Tuning a nanobody against a ubiquitin-like domain

The starting design is a 114-residue nanobody that sits across the strands and neighbouring loops of its target, a ubiquitin-like domain-containing protein from Rhynchospora. All structures and binding effects described here are computed predictions, not measurements.

The target, possibly one domain of the full protein: MKIFVKTLYGKVLEFESTDTETIAHIKAKVHDKEDIPPDQQRFIFRGVQLQDDMTIADYGIPNESTIILVLRLQGGGPGE

The starting nanobody: QVQLVESGGGLVQAGGSLRLSCAASGSSVSGVVNGWYRQAPGKQRELVAAIYDDDEIEYADSVKGRFTLSRDNAKNTVYLQMNSLKPEDTAVYYCNVISLDQYWGQGTQVTVSS

Predicted complex (target, then binder):
């Protein structure tokens, strides 16, 4: 199946996936393509955040669905 | 059709306060992701504050303790209370809503004079 991840700037990433794939693993694929650490990634689908230890099947995400990527505000050290 | 309308921007002296409003129509703000972003001239848009579907609120480090995000579900409106404003807060402020898709307002200018 295909899953799309769309950034707030409109960039769309395409991934081949299965319904047993975890959200964490999809975030790792985004990290490989975009160099965004998985702990900074929020996945939003139908207005709800997706949890890392859940699967595509757990959320009932259809084939060719689009997930919205929002970046976390990570507490940086002083000077960030 | 979803529309977001920001208001409450303007010119203010350093140390002053403004309250920004983002009135939504066509989509509820309740139980979904809302954010405030800002963009200064020649700079990239940055996240200022966000509230998530579980009511978690995040603030950028540069605004913590000065800005407060809230939402009024009955009025379908999100607010950003900005206190102790600094010239560095000068930017166009945008709200967004992420529900079935991502939606953006037109922006409201905030200018903080020294």
């Amino acid at each position: 199946m295909k899953i799309f991840v769309k950034t707030l700037y409109g960039k769309v990433l395409e991934f081949e996936s299965t319904d047993t794939e975890t959200i964490a693993h999809i975030k790792a694929k985004v990290h490989d393509k975009e160099d965004i650490p998985p702990d900074q990634q929020r996945f939003i689908f139908r207005g709800v955040q997706l949890q890392d230890d859940m699967t595509i099947a757990d959320y009932g995400i259809p084939n060719e669905s689009t997930i919205i990527l929002v970046l976390r505000l990570q507490g940086g050290g002083p000077g960030e | 059709q979803v529309q977001l309308v920001e208001s409450g921007g303007g010119l203010v002296q350093a140390g002053g306060s403004l309250r920004l409003s983002c009135a939504a129509s066509g989509s509820s703000v309740s139980g979904v992701v809302n954010g405030w972003y800002r963009q200064a001239p020649g700079k990239q848009r940055e996240l200022v504050a966000a509230i998530y579907d579980d009511d978690e609120i995040e603030y950028a480090d540069s605004v913590k303790g000065r800005f407060t995000l809230s939402r009024d579900n009955a009025k379908n409106t999100v607010y950003l209370q900005m206190n102790s404003l600094k010239p560095e807060d000068t930017a166009v402020y945008y709200c967004n809503v992420i529900s079935l898709d991502q939606y953006w307002g037109q922006g409201t200018q905030v200018t903080v004079s020294s």

Numbering is sequential along each chain, with no antibody scheme, and residues belong to the nanobody unless marked as the target's.

The nanobody's CDR2 loop faces target Arg42 and Gln49, with Glu56 and Glu58 both forming salt bridges to the arginine. Val33 in CDR1 and Ile98 in CDR3 cover target Ile44. The framework joins in too: Tyr37 and Trp104 lie against target Leu8, and Leu47 against target Leu73. Each mutant is made from, and compared with, the best design so far, called the parent.

What happens on changing Tyr52 to Phe and Asp53 to Gln? Tyr52 hydrogen-bonds to target Arg42 and leans on it and Gln49, while Asp53 touches target Val48 and hydrogen-bonds to Gln49. Computed binding goes down. No reliable pose emerges, so disruption of this polar network is only a guess.

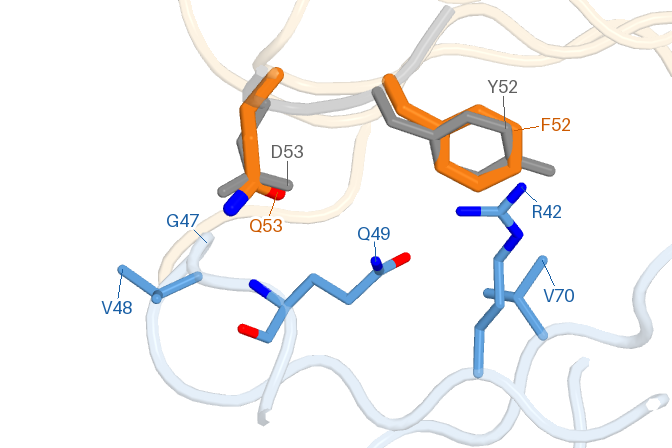
Tyr52 to Phe and Asp53 to Gln near target Arg42, Val48 and Gln49, with old side chains gray, new ones orange and target residues blue. Each close-up shows one of several predicted models, with close polar atoms joined by dashes; the text follows the consensus of the predictions, so the two can differ.

What about Ser28 to Thr, Leu100 to Asp and Gln102 to Pro? Ser28 has no lasting contact, Leu100 rests on target Arg46, and Gln102 touches target Leu8 and hydrogen-bonds to the backbone of target Thr7. Computed binding goes up, and this mutant becomes the parent. Thr28 stays clear, Asp100 only grazes the target, and Pro102 meets target Leu8 and Ile68. Nearby, Ile98 reaches target Leu8 and Asp101 gains a salt bridge to target Lys6. CDR3 probably sits better, though no single change can take the credit.

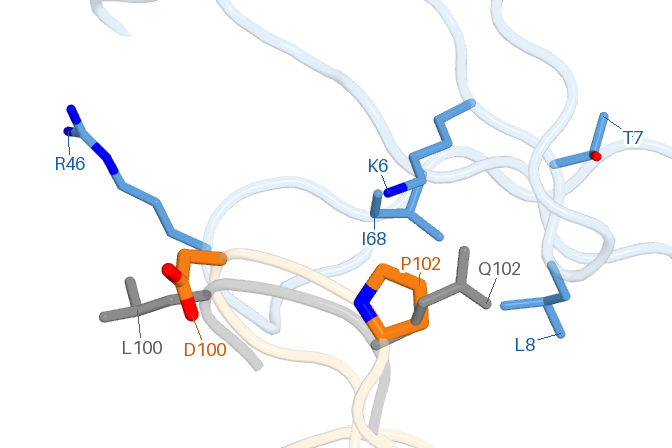
Leu100 to Asp and Gln102 to Pro beside target Lys6, Thr7, Leu8, Arg46 and Ile68.

How does Tyr52 to Asn fare alongside Ser99 to Gln? Tyr52 lies against target Arg42 and Gln49, and Ser99 makes backbone hydrogen bonds with target Arg46 and Gly47. Computed binding goes down. Asn52 bonds to target Gln49 but leaves Arg42, and Glu56 loses its salt bridge. Gln99 keeps its backbone bond to target Arg46. The ring may help organize the site around the arginine, although either change could be responsible.

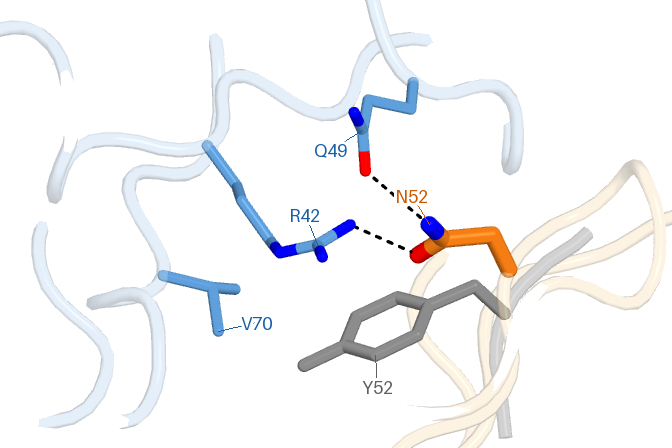
Tyr52 to Asn with target Arg42, Gln49 and Val70.

Does changing Ile57 to Thr matter? Ile57 sits between the CDR2 glutamates without a steady target contact. Computed binding stays about level, and the parent is kept. Thr57 makes no steady contact either, which probably explains the tolerance.

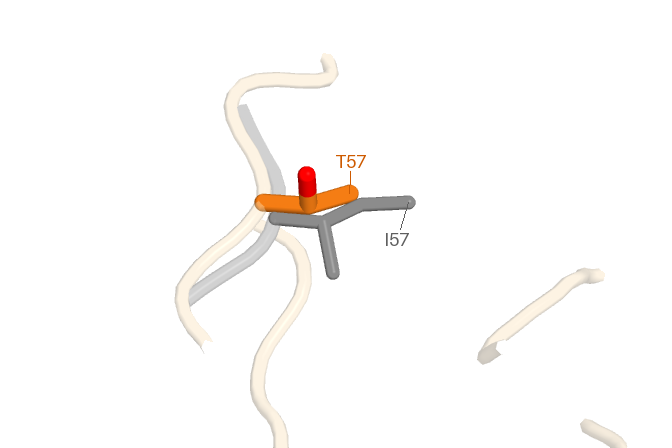
Ile57 to Thr, with no target residue close enough to draw.

What follows from Gly31 to Ala, Val32 to Asn and Glu56 to Asp? Gly31 brushes target Gly47, Val32 rests against it, and Glu56 pairs with target Arg42. Computed binding is about the same, so the parent stays. Ala31 and Asn32 touch the target only lightly, while Asp56 keeps the salt bridge, suggesting that a shorter acid can serve in this combination.

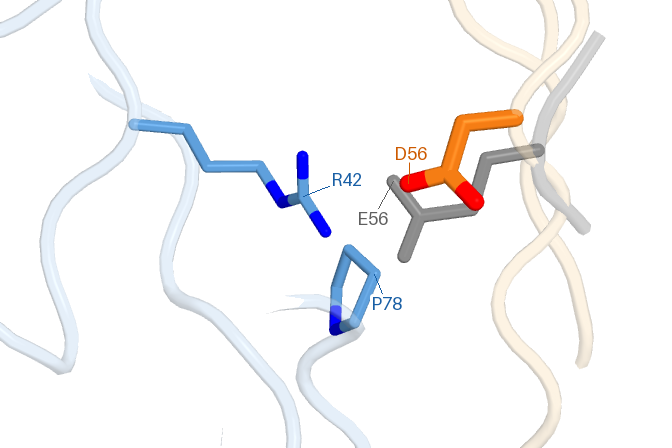
Glu56 to Asp with target Arg42 and Pro78.

What if the changes are Tyr52 to Phe, Ser99 to Asp and Pro102 back to Gln? In the parent, Tyr52 hydrogen-bonds to target Arg42, Ser99 holds the backbone of target Arg46 and Gly47, and Pro102 touches target Leu8 and Ile68. The combination sends computed binding down. Phe52 keeps the packing but has no hydroxyl to bond with, Asp99 retains the backbone bonds, and Gln102 trades target Ile68 for Thr7. Packing is also lost between Ile98 and target Leu8, and between Glu58 and target Leu73. These losses apparently outweigh a new salt bridge from Glu58 to target Arg72.

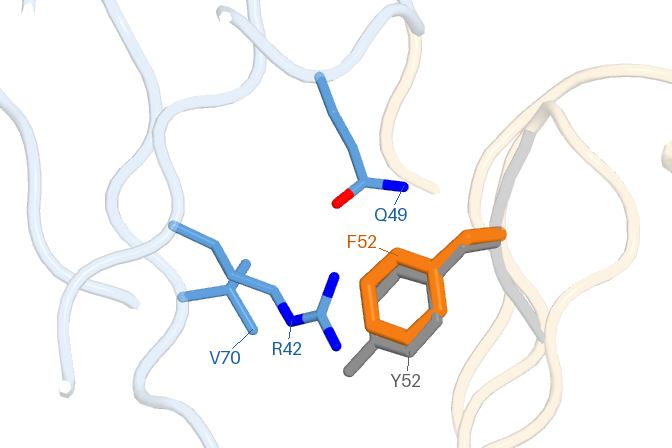
Tyr52 to Phe beside target Arg42, Gln49 and Val70.

What does Pro102 to Asn do alone? The proline lies against target Leu8 and Ile68. Computed binding goes up, and Asn102 is carried forward. It touches the same residues, so the contacts do not explain the gain. A less constrained backbone combined with a compact side chain is one possibility.

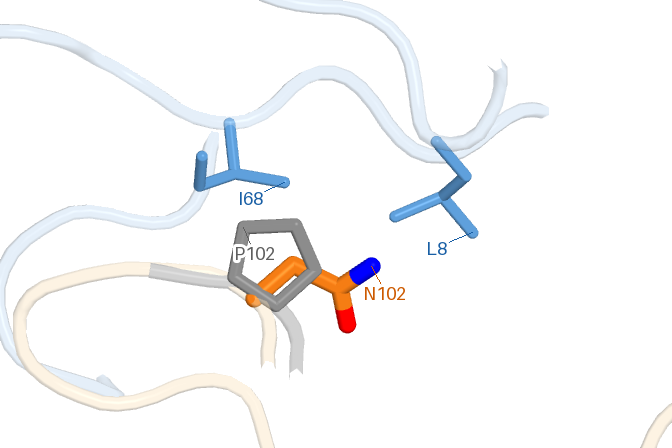
Pro102 to Asn with target Leu8 and Ile68.

How about Asp100 to Tyr? The aspartate only skims target Arg46. Computed binding goes down, even though Tyr100 makes fuller contact with that arginine. A negative charge near the positive side chain may be worth more than added bulk, which also fits the earlier gain when Asp replaced Leu here.

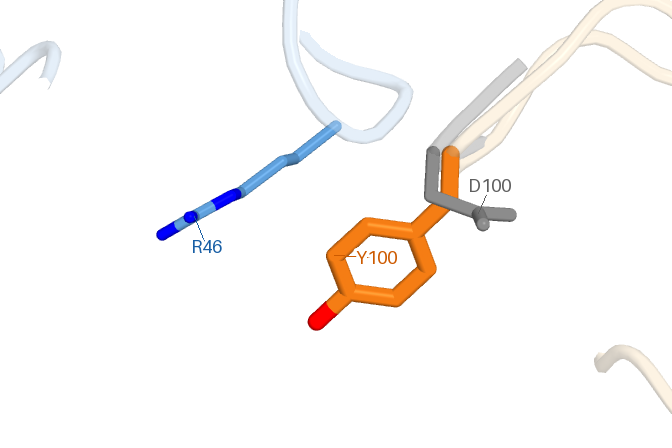
Asp100 to Tyr beside target Arg46.

What comes of pairing Gly31 to Ala with Glu56 to Asp? Gly31 grazes target Gly47, and Glu56 bridges to target Arg42. With this pair, computed binding goes down. Asp56 bridges to both target Arg42 and Arg72, but Val32 replaces Val33 on target Ile44, and Tyr52 loses its hydrogen bond to target Arg42 and its contact with Gln49. The extra salt bridge seems not to offset the altered fit.

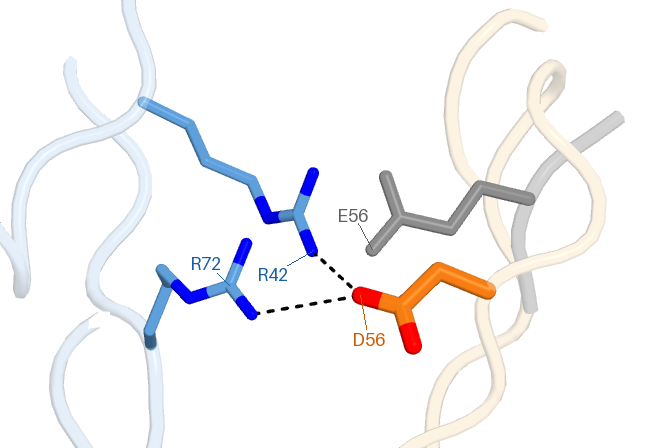
Glu56 to Asp with target Arg42 and Arg72.

And Gly31 to Ala by itself, at that light contact with target Gly47? Computed binding again goes down. Ala31 has no steady contact, and the same shifts appear at Val32, Val33 and Tyr52, so alanine is enough to produce them. Glycine may permit a loop shape that suits this parent. The earlier neutral mutant with Ala31 also had Asn32 and Pro102, so the cost seems to depend on context.

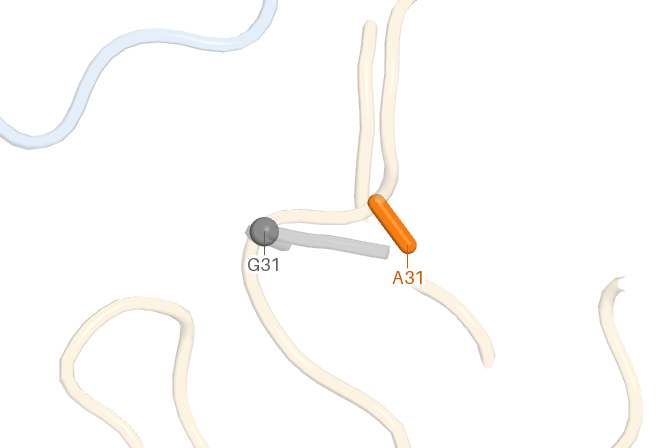
Gly31 to Ala, with the old binder laid onto the new pose and no target residue close enough to draw.

Where do Val32 to Asn and Asp53 to Gly lead? Val32 rests on target Gly47, while Asp53 touches target Val48 and bonds to both the side chain and backbone of target Gln49. Computed binding goes up, making this the new parent. Asn32 only brushes target Arg46 and Gly47, and Gly53 has no steady contact. Tyr52 gives up its hydrogen bond to target Arg42 and swaps contact with target Gln49 for Val70, while Glu56 picks up a bond to that glutamine. Glycine may let CDR2 settle differently, but neither change is tested alone.

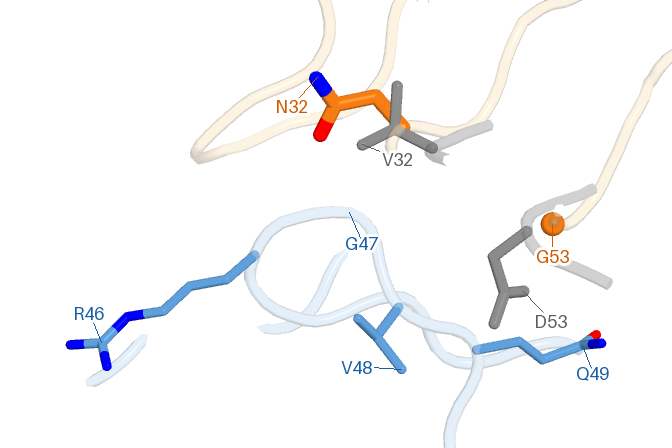
Val32 to Asn and Asp53 to Gly along target Arg46, Gly47, Val48 and Gln49.

What is the effect of Asn32 to Ile with Glu56 to Ser? Asn32 skims target Arg46 and Gly47, and Glu56 now holds target Arg42 and Gln49. Computed binding goes down sharply. Ile32 rests on target Gly47, but Ser56 makes no lasting contact and Tyr52 leaves target Val70. Losing the acid is the likelier cause, since Val, much like Ile, occupies position 32 in earlier parents.

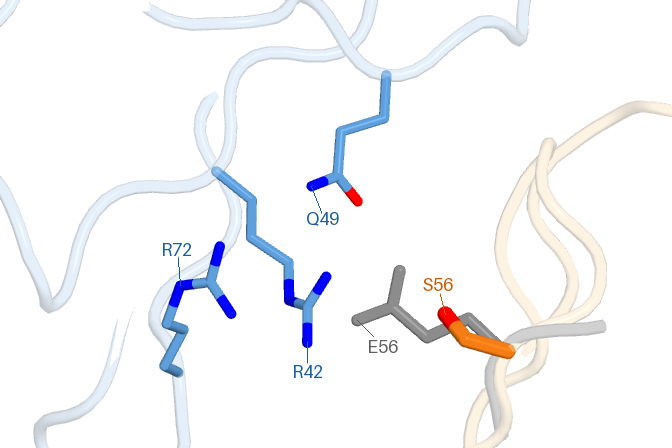
Glu56 to Ser with target Arg42, Gln49 and Arg72.

How do Tyr52 to Gly, Glu58 to Ser and Asn96 to Asp work together? Tyr52 lies on target Arg42 and Val70, Glu58 bridges to target Arg42 and bonds to the backbone of target Leu73, and Asn96 grazes target Leu8. Computed binding goes far down, with no dependable pose. Removing both a ring and a charge from around the arginine is a plausible reason.

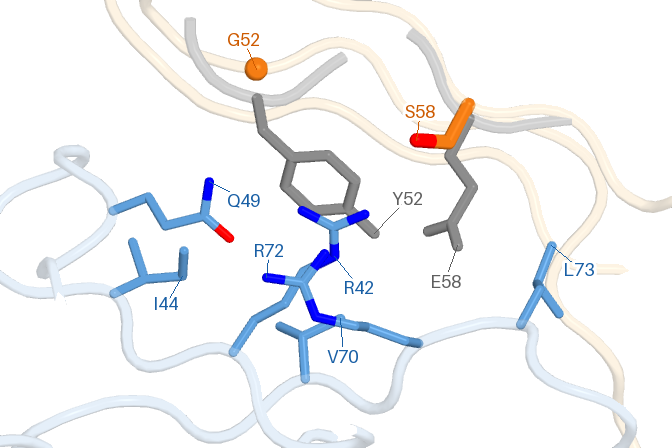
Tyr52 to Gly and Glu58 to Ser, laid onto the parent's pose near target Arg42, Val70 and Leu73.

What about Glu56 to Gly with Asn102 to Gln? Glu56 engages target Arg42 and Gln49, and in this parent Asn102 both touches target Leu8 and bonds to its backbone. Computed binding goes down steeply. Gly56 has no steady contact, and the longer Gln102 bonds to the backbone of target Thr7 instead. Tyr52 moves from target Val70 to Ile44, Glu58 loses its bond to target Leu73, and Ile98 leaves target Leu8. The missing acid is again a suspect, though Gln102 may contribute.

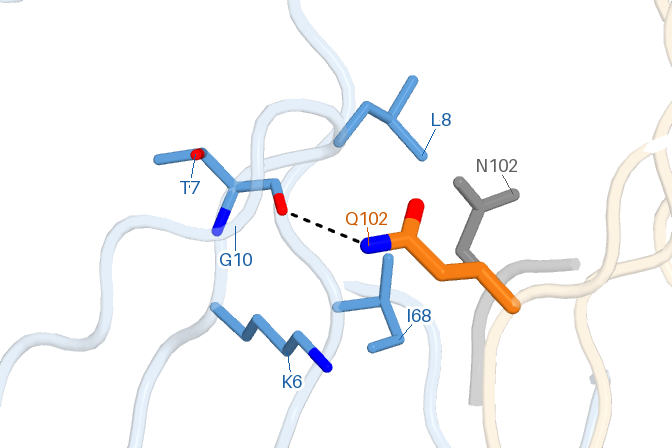
Asn102 to Gln near target Lys6, Thr7, Leu8 and Ile68.

What happens with Val33 to Ser, Ile98 to His and Asn102 to Ile? Val33 covers target Ile44, Ile98 spans target Leu8, Ile44 and Ile68, and Asn102 holds target Leu8. Computed binding goes down by a wide margin, and the pose is too uncertain to read. Serine and histidine probably suit this greasy patch poorly, and an isoleucine side chain cannot make asparagine's hydrogen bond.

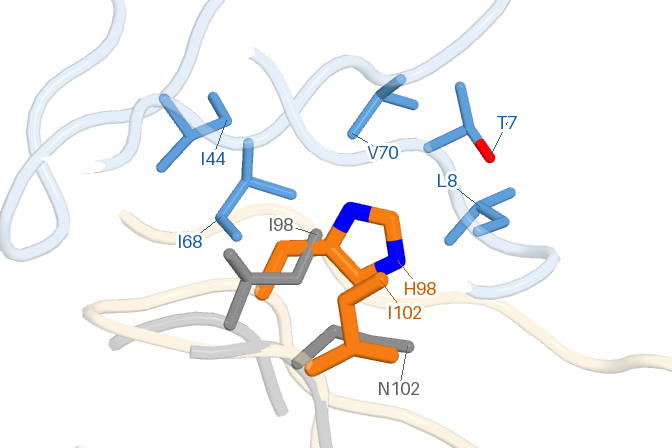
Ile98 to His and Asn102 to Ile with target Leu8, Ile44, Ile68 and Val70.

Does Ser99 to Glu make a difference? Ser99 pairs backbone to backbone with target Gly47. Computed binding goes down a long way. Yet Glu99 keeps that bond, and Glu58 gains contact with target Arg72, so the contacts leave the drop unexplained.

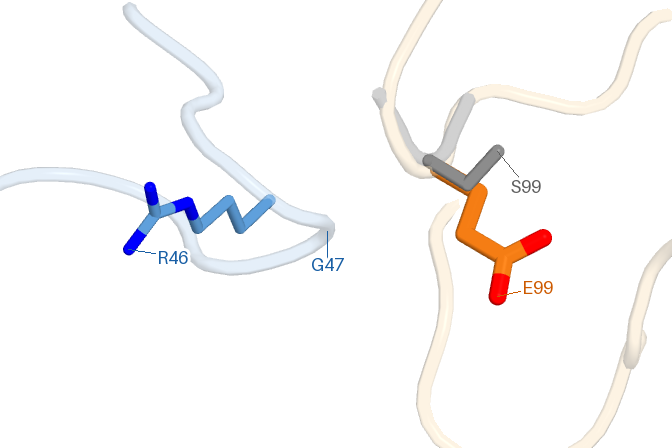
Ser99 to Glu beside target Arg46 and Gly47.

How does Tyr52 to His fare with Ser99 to Ala? Tyr52 rests on target Arg42 and Val70, and Ser99 bonds to target Gly47 through the backbone. Computed binding goes down heavily, and no trustworthy pose is found. Histidine's smaller, more polar ring may fit less well, or serine's hydroxyl may support CDR3. This mutant cannot separate the two.

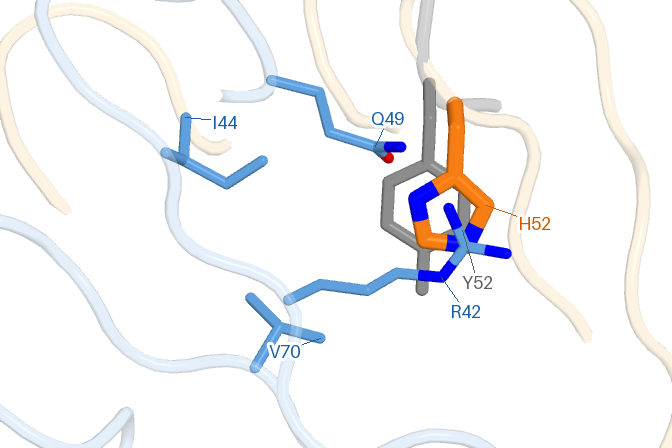
Tyr52 to His near target Arg42, Ile44, Gln49 and Val70.

The best design overall carries Ser28 to Thr, Val32 to Asn, Asp53 to Gly, Leu100 to Asp and Gln102 to Asn. Its computed binding is far above that of the start, and its interface is predicted with confidence.

Its sequence: QVQLVESGGGLVQAGGSLRLSCAASGSTVSGNVNGWYRQAPGKQRELVAAIYGDDEIEYADSVKGRFTLSRDNAKNTVYLQMNSLKPEDTAVYYCNVISDDNYWGQGTQVTVSS

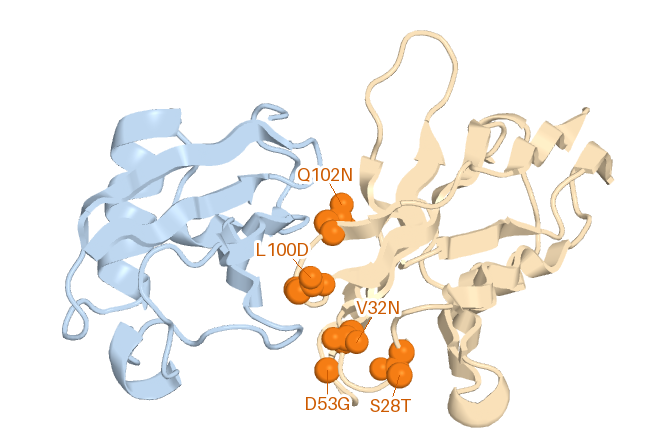
The whole final complex, with the target pale blue, the nanobody pale orange and side chains that differ from the start as orange spheres.

Against this target, the predictions favor a hydrophobic centre flanked by acids. Val33 and Ile98 cover the target's Ile44 patch, Tyr37 and Trp104 join Ile98 around target Leu8, and Leu47 meets target Leu73. On one side, Glu56 and Glu58 pair with target Arg42 while Tyr52 lies against it and target Val70. On the other, Asp101 pairs with target Lys6.

In the loops, the predictions prefer Asn at 102, Asp over Tyr at 100, and Gly53 together with Asn32. They argue against removing the CDR2 acids, putting polar residues over target Ile44, or placing Glu at 99, and Ala31 is unfavorable when Val32 is beside it. Every mutant that replaces Tyr52 or Ser99 loses computed binding, though most carry other changes too. An added contact is no guarantee of a predicted gain, so judge each change by how the whole interface settles around it.